Substitutions in an antibody Fv against ribosomal protein eL20

The target was large ribosomal subunit protein eL20 from the TACK group, possibly a single domain of it: MSNDVKIYRITGLMLIAQDKLPRWQKFIVEVRALKPEHAIEKVVSEIGGRHKVKRSNIKIVKVEEISLDEVQSKYVKDLSTITYMVI

Starting Fv, with heavy (HC) and light (LC) chains each numbered sequentially: VH: QVQLVQSGAEVKKPGASVKLSCKASGFTFTNYFMSWVRQAPGQGLEWMGEIDPDLGITNYAQKFQGRVTITADTSTSTAYMELSSLRSEDTAVYYCARGPIYKLDKSGKWDTDDSMSWGQGTLVTVSS VL: DIQMTQSPSSLSASVGDKVTITCHASQGVVFFFAWYQQKPGKAPKPLIYAADTLASGVPSRFSGGGSGADYTLTISSLQPEDFATYYCQQQFNTPYTFGQGTKVEIK

Folding the sequences together gives this model.
């Protein structure tokens, strides 16, 4: 792993189905970035574009810097009930 | 309104374990990390660990690794912290807290929608 | 772990004084940073979160500032009810460490 580029795991909430039955849906996104600010911006943009959710309806619950081993091991077993992405 | 209501004070002998509870209401329990913080008499605040109630994922401060177990029961919206092999140095007030949450405002600046919320604290006294 | 160093550890000031407390993190914590007020026998009360956002119900004489690794809490005109211990906390990476506290005493 390069000291220049890191892997970040960002856990958040997005407000879906605003015009019907609004619900907060959890997401977890793993992204490569130089800084956590860049990682967060990538995730907010991706969630907004992919799920048609305004930025004001996206919340960040946790930001973590993770190792490559953590990407492969921690989330493979537990993805059945949440939105998970690798960008 | 967000509420975190903790179990009552405990008195324990050295070598025992204690299990504290923190009942949450006023928010979707599974959407937030729940953490435990302690404060010994006359001392500062010390973060112990956290749990994602949805996934069961825990993180512990290294000092408590091996002695602390944090669990959550989503059916009752209750977080638990168990501390084993108690010593007199473990005498403290133990707080639960809902983790912080952040969002970007319209201008792209960081803001927060939900501040961190704290329980009332539970005194645990460890003495012979 | 991110080390949090508060300064000063204690101070005495008169009503109406401007008080500044600083907190240095051993690495940058972005804006994931909070300040708390704690009075004896009470749970800590949030004052500032996201480095400079005033918590609900907190008087405007409290303000936060800073970025990266260095943050400040300012009380522009100290009041008798501001006698307390103040803590900083980084909320960027676990463990979410606290500063050691600053006890503010009114002369």
């Amino acid at each position: 792993m390069s000291n220049d580029v890191k892997i970040y795991r960002i856990t958040g909430l997005m407000l879906i189905a605003q015009d019907k039955l609004p619900r907060w849906q959890k997401f977890i996104v793993e992204v490569r970035a130089l800084k956590p600010e860049h990682a967060i911006e990538k995730v907010v943009s991706e969630i907004g574009g992919r799920h048609k959710v305004k930025r004001s309806n996206i919340k960040i619950v946790k930001v973590e810097e993770i190792s490559l081993d953590e990407v492969q091991s921690k989330y493979v077993k537990d993805l059945s009930t949440i939105t998970y992405m690798v960008i | 309104q967000v509420q975190l209501v903790q179990s009552g004070a405990e008195v324990k002998k050295p070598g025992a374990s204690v299990k504290l509870s923190c009942k949450a209401s006023g928010f979707t329990f599974t959407n937030y990390f729940m953490s435990w913080v302690r404060q010994a008499p006359g001392q500062g605040l010390e973060w112990m660990g956290e749990i994602d109630p949805d996934l069961g994922i825990t993180n512990y401060a290294q000092k408590f690794q091996g002695r602390v177990t944090i669990t959550a029961d989503t059916s009752t919206s209750t977080a638990y912290m168990e501390l084993s092999s108690l010593r007199s140095e473990d005498t403290a007030v133990y707080y639960c807290a809902r983790g912080p949450i952040y969002k970007l405002d319209k201008s792209g600046k960081w803001d927060t929608d939900d501040s961190m919320s704290w329980g009332q604290g539970t005194l645990v006294t460890v003495s012979s | 772990d991110i080390q949090m160093t508060q300064s000063p550890s204690s101070l005495s000031a008169s009503v109406g004084d401007k008080v500044t407390i600083t907190c240095h993190a051993s690495q940058g914590v972005v804006f994931f940073f909070a300040w708390y007020q704690q009075k004896p026998g009470k749970a800590p009360k949030p004052l500032i979160y996201a480095a400079d956002t005033l918590a609900s119900g907190v008087p405007s004489r409290f303000s936060g500032g800073g970025s990266g690794a260095d943050y400040t809490l300012t009380i522009s005109s100290l009041q008798p009810e501001d006698f307390a211990t103040y803590y900083c906390q980084q909320q960027f990476n676990t463990p979410y460490t606290f500063g050691q506290g600053t006890k503010v005493e009114i002369k």

All structures and binding effects here were computed, and none is an experimental finding.

The first mutant, HC P100->R in CDR-H3, left predicted binding about the same. Arginine only grazed target V61, as proline had. Elsewhere HC I57 and HC N59 engaged target K74, without evident benefit.

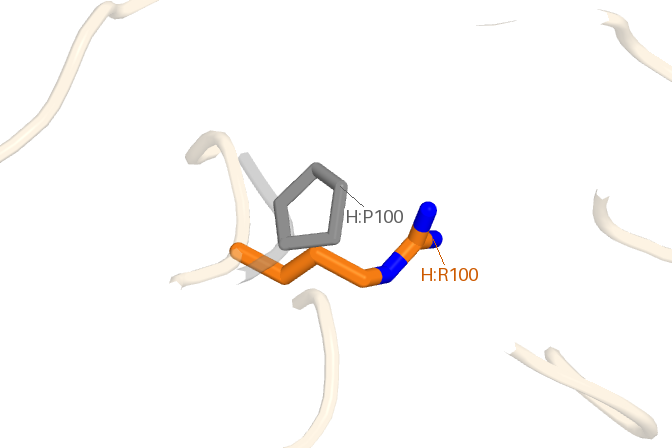
HC P100->R, with the old side chain gray and the new one orange; target residues, blue in the close-ups, are too distant to appear here. Each close-up shows one of several predicted models, with close polar atoms joined by dashes; the text follows the consensus of the predictions, so the two can differ.

HC Y102->E + HC L104->H, both in CDR-H3, was predicted to destabilize the complex severely. HC Y102 had formed a backbone-to-backbone hydrogen bond with target strand residue I60, while HC L104 had brushed V44, R55 and S56. The mutant could not be placed reliably, and neither substitution could be blamed separately.

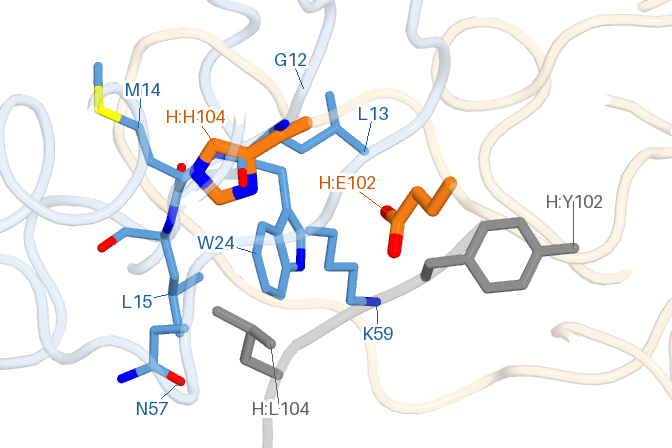
HC Y102->E + HC L104->H overlaid on the earlier pose, with target residues including L13, W24, N57 and K59.

With HC N31->F in CDR-H1, predicted binding was weaker. Asparagine had rested against target L13. A phenyl ring would ordinarily suit a leucine neighbor, but the binding mode became uncertain, leaving no contacts to explain the loss.

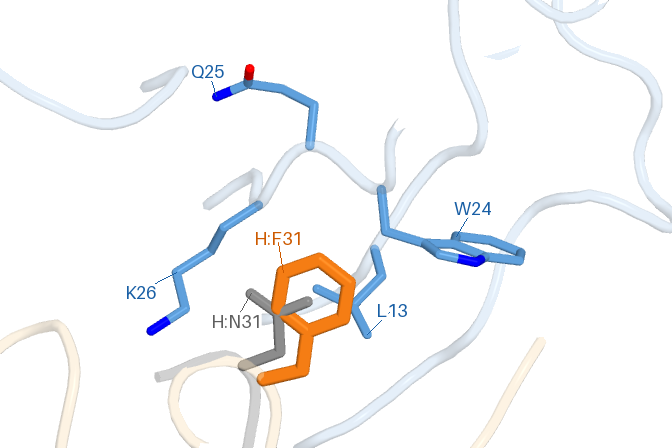
HC N31->F overlaid on the earlier pose, with target L13, W24, Q25 and K26.

HC I57->T + LC V30->N made little difference to predicted binding. In CDR-H2, threonine gave up a marginal contact with target K74. In CDR-L1, asparagine lay against target P36, whereas valine had met the adjacent helix residue E37. HC F33 also reached target T11. Both substituted sites seemed to tolerate small polar residues.

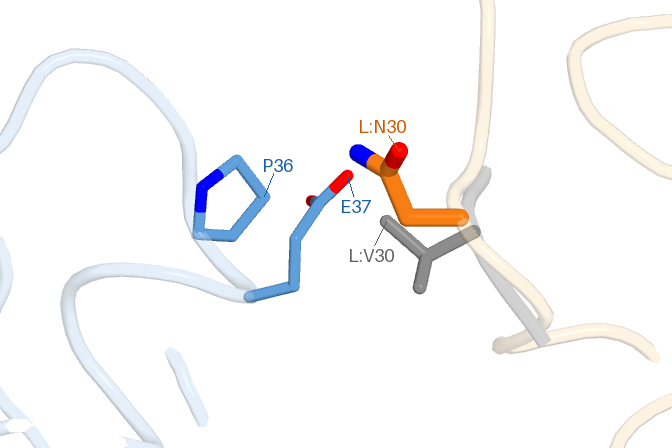
LC V30->N with target P36 and E37.

Predicted stability held level with LC F92->L in CDR-L3. Leucine kept the ring's contact with target P36 but lost V63, while HC E50 settled against target K62. An aliphatic side chain apparently sufficed here.

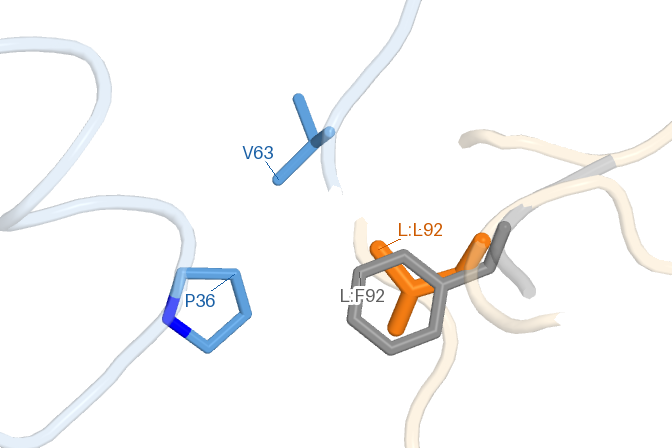
LC F92->L with target P36 and V63.

HC Y102->T weakened predicted binding. The model no longer settled on a dependable pose, so the fate of the hydrogen bond to target I60 was unclear. Threonine has the same backbone groups, which suggested that the tyrosine side chain mattered too, perhaps by supporting the loop's shape.

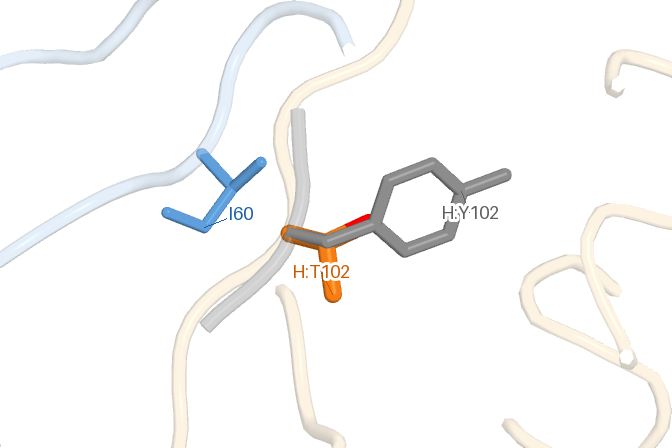
HC Y102->T with target I60.

The CDR-H3 mutant HC K103->I was neutral for predicted binding. Lysine had skimmed target S56, I58 and K59, and isoleucine made firmer contact with K59. Removing a positive charge beside a target lysine looked chemically reasonable, yet brought no clear gain.

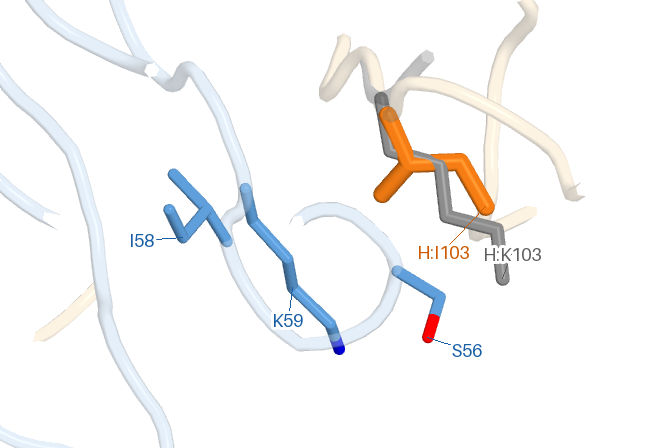
HC K103->I with target S56, I58 and K59.

For HC I57->P, the complex was predicted to be about as stable as before. Proline nestled against target K74 and Y75, where isoleucine had only grazed K74. Extra contact at this spot seemed to count for little.

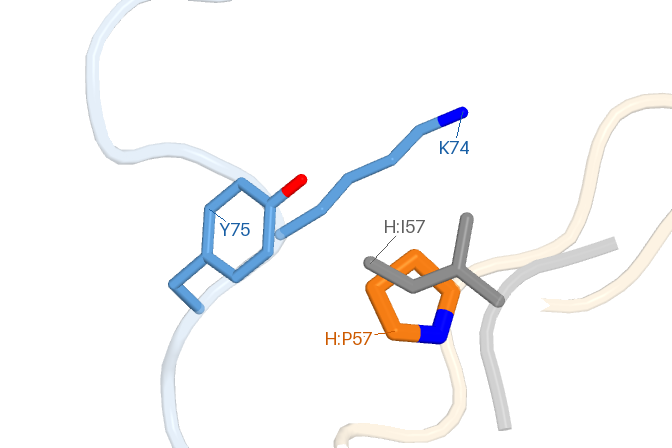
HC I57->P with target K74 and Y75.

The charge reversal HC D113->K in CDR-H3 left predicted binding essentially unchanged. Aspartate had formed a salt bridge with target K59, whereas lysine found no lasting partner. That bridge appeared dispensable, possibly because HC D114 also paired with K59 in the starting design.

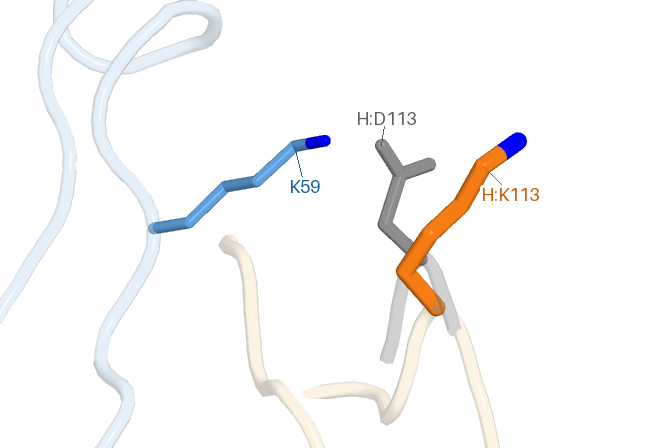
HC D113->K with target K59.

Predicted binding was much weaker for HC N31->T + HC D52->R. HC N31 had touched target L13, and HC D52 in CDR-H2 had formed a salt bridge with target K26. No reliable pose remained. Arginine facing that lysine would turn attraction into repulsion, a plausible cause, although the threonine could also have contributed.

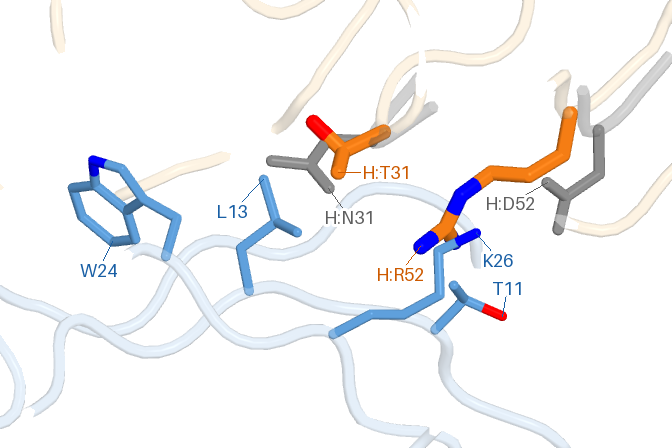
HC N31->T + HC D52->R overlaid on the earlier pose, with target T11, L13, W24 and K26.

LC Y96->N in CDR-L3 was predicted to stabilize the complex and replaced the starting design as the running best. Both residues made only marginal contact with target K62. The gains lay elsewhere: HC N59 hydrogen-bonded to target E64, and HC W110 reached target V44. Removing the bulky ring may have let the Fv seat itself better.

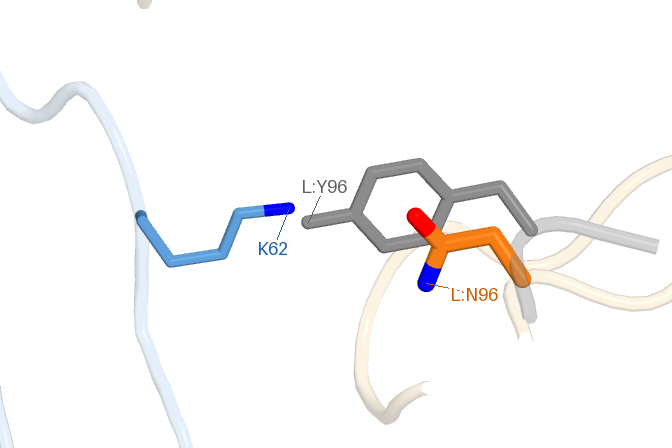
LC Y96->N with target K62.

On that background, LC F32->W + LC N93->T sharply weakened predicted binding. LC F32 in CDR-L1 had leaned on target V63, and LC N93 in CDR-L3 had hydrogen-bonded to the backbone of target E65. The mutant's placement was uncertain. The larger indole might have crowded the strand, or the shorter threonine might have missed the hydrogen bond.

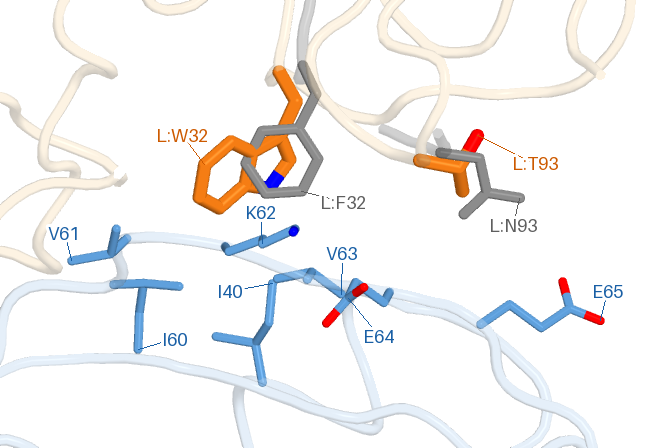
LC F32->W + LC N93->T with target I40 and the stretch from I60 to E65.

HC N31->L + HC I101->Q was predicted to be strongly destabilizing. HC N31 had contacted target L13, while HC I101 in CDR-H3 had lain across target K59 and V61. No trustworthy pose emerged. A polar amide would be a poor match for valine and the aliphatic stem of lysine, but its effect was not separated from the leucine's.

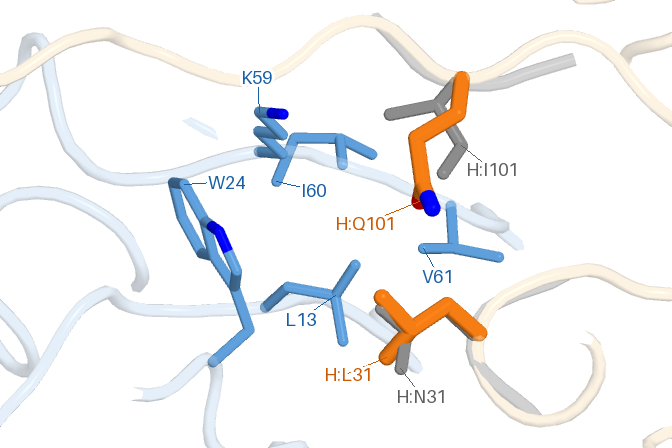
HC N31->L + HC I101->Q overlaid on the earlier pose, with target L13, W24, K59, I60 and V61.

HC F33->Y in CDR-H1 produced no appreciable change in predicted binding. Either ring sat against target V61 and K62, so the added hydroxyl seemed to be accommodated without helping.

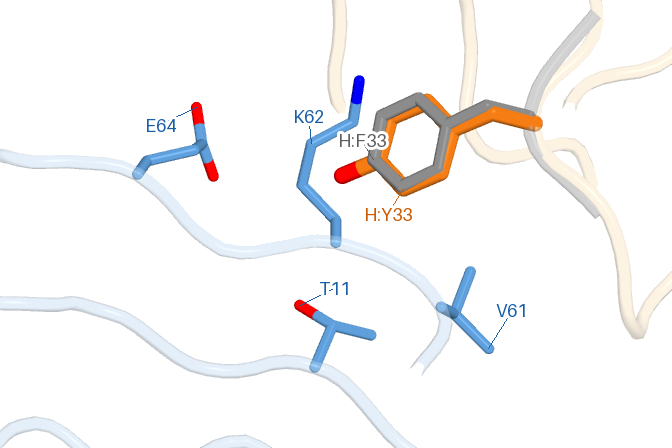
HC F33->Y with target T11, V61, K62 and E64.

The mutant HC T30->Q + LC V30->K gave far weaker predicted binding. The backbone of HC T30 in CDR-H1 had hydrogen-bonded to target K26, and LC V30 had touched target P36 and E37. Although lysine might have been expected to suit E37, the Fv could not be positioned with confidence. The contacts did not reveal which longer side chain was responsible.

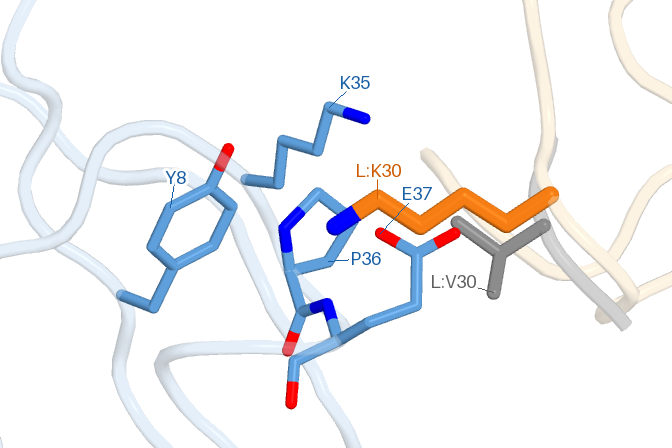
LC V30->K overlaid on the earlier pose, with target Y8, K35, P36 and E37.

With HC N31->F + HC L55->V, predicted binding was stronger, and this mutant became the running best. Phenylalanine kept asparagine's contact with target L13 and added W24, giving the ring both aliphatic and aromatic partners. In CDR-H2, valine retained leucine's contacts with target I28 and I82. HC F33 gained target T11 and HC I57 gained target R9, while LC V30 lost target P36. Since HC N31->F alone had been unfavorable in the starting design, the benefit probably came from, or depended on, the smaller valine or the LC N96 background.

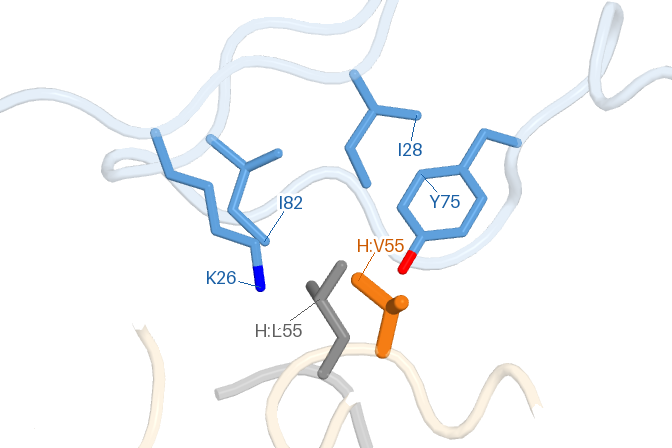
HC L55->V with target K26, I28, Y75 and I82.

HC F33->Y + LC F32->I was predicted to bind about as well as the running best. Tyrosine kept target V61 and K62, lost T11 and added a hydrogen bond to E64. Isoleucine gave up the contact that LC F32 had by then made with target I60, while LC F92 picked up target V63. These exchanges may have offset one another.

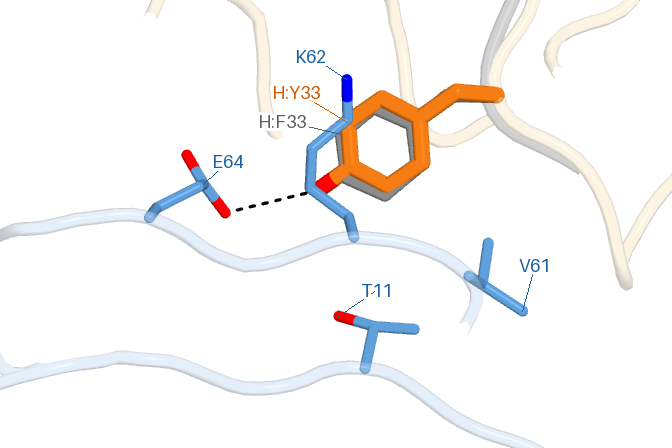
HC F33->Y with target T11, V61, K62 and E64.

HC N59->F + HC K103->M was predicted to destabilize the complex. In CDR-H2, phenylalanine merely brushed target E64, losing asparagine's hydrogen bond. Methionine lay against target K59, where lysine had skimmed I58 and K59, and HC D113 lost its close fit against that target lysine. Because isoleucine had been tolerated at HC 103, the missing hydrogen bond was the likelier cause, though it was not tested alone.

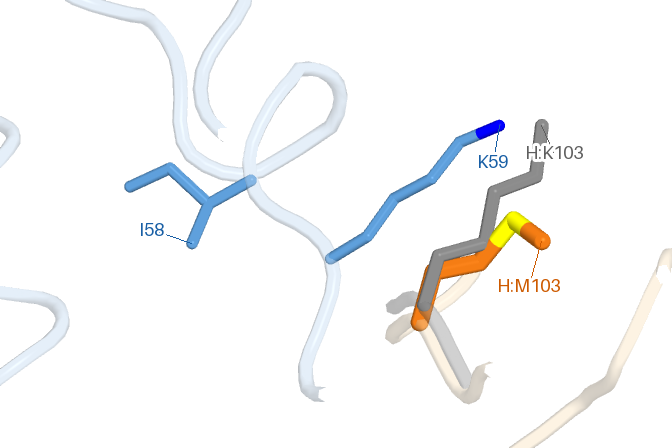
HC K103->M with target I58 and K59.

The best design overall carried HC N31->F + HC L55->V + LC Y96->N. Its predicted binding was much stronger than that of the start, with moderate confidence in the modelled interface.

Final Fv: VH: QVQLVQSGAEVKKPGASVKLSCKASGFTFTFYFMSWVRQAPGQGLEWMGEIDPDVGITNYAQKFQGRVTITADTSTSTAYMELSSLRSEDTAVYYCARGPIYKLDKSGKWDTDDSMSWGQGTLVTVSS VL: DIQMTQSPSSLSASVGDKVTITCHASQGVVFFFAWYQQKPGKAPKPLIYAADTLASGVPSRFSGGGSGADYTLTISSLQPEDFATYYCQQQFNTPNTFGQGTKVEIK

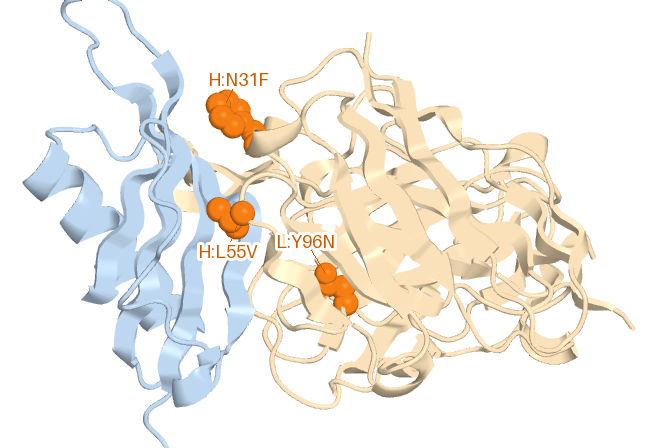
The whole final complex, with the target pale blue, the Fv pale orange and side chains that differ from the start as orange spheres.

The predictions favored a binder that follows the target strand from K59 to E64. Nonpolar HC I101 and aromatic HC F33 covered V61, HC W110 covered I40 and I60, and HC Y102 paired with the I60 backbone. Small polar residues suited the far end of this stretch: HC N59 hydrogen-bonded to E64, and LC N96 to K62 in the final model. Acidic side chains met the target's lysines, with HC D52 and HC D54 at K26 and HC E50 at K62, although the last also lay near the like charge of E64. On the neighboring strands, the preferred combination put an aromatic HC F31 against L13 and W24 and a compact hydrophobic HC V55 against I28 and I82.

The predictions argued against replacing HC Y102 or introducing HC F31 alone into the starting design. More tentatively, since these came in pairs, they disfavored a positive charge at HC 52, a polar residue at HC 101, a ring at HC 59, tryptophan at LC 32 with threonine at LC 93, and long side chains at HC 30 and LC 30. HC 57, HC 100, HC 103, HC 113 and LC 92 accepted single substitutions with little predicted effect.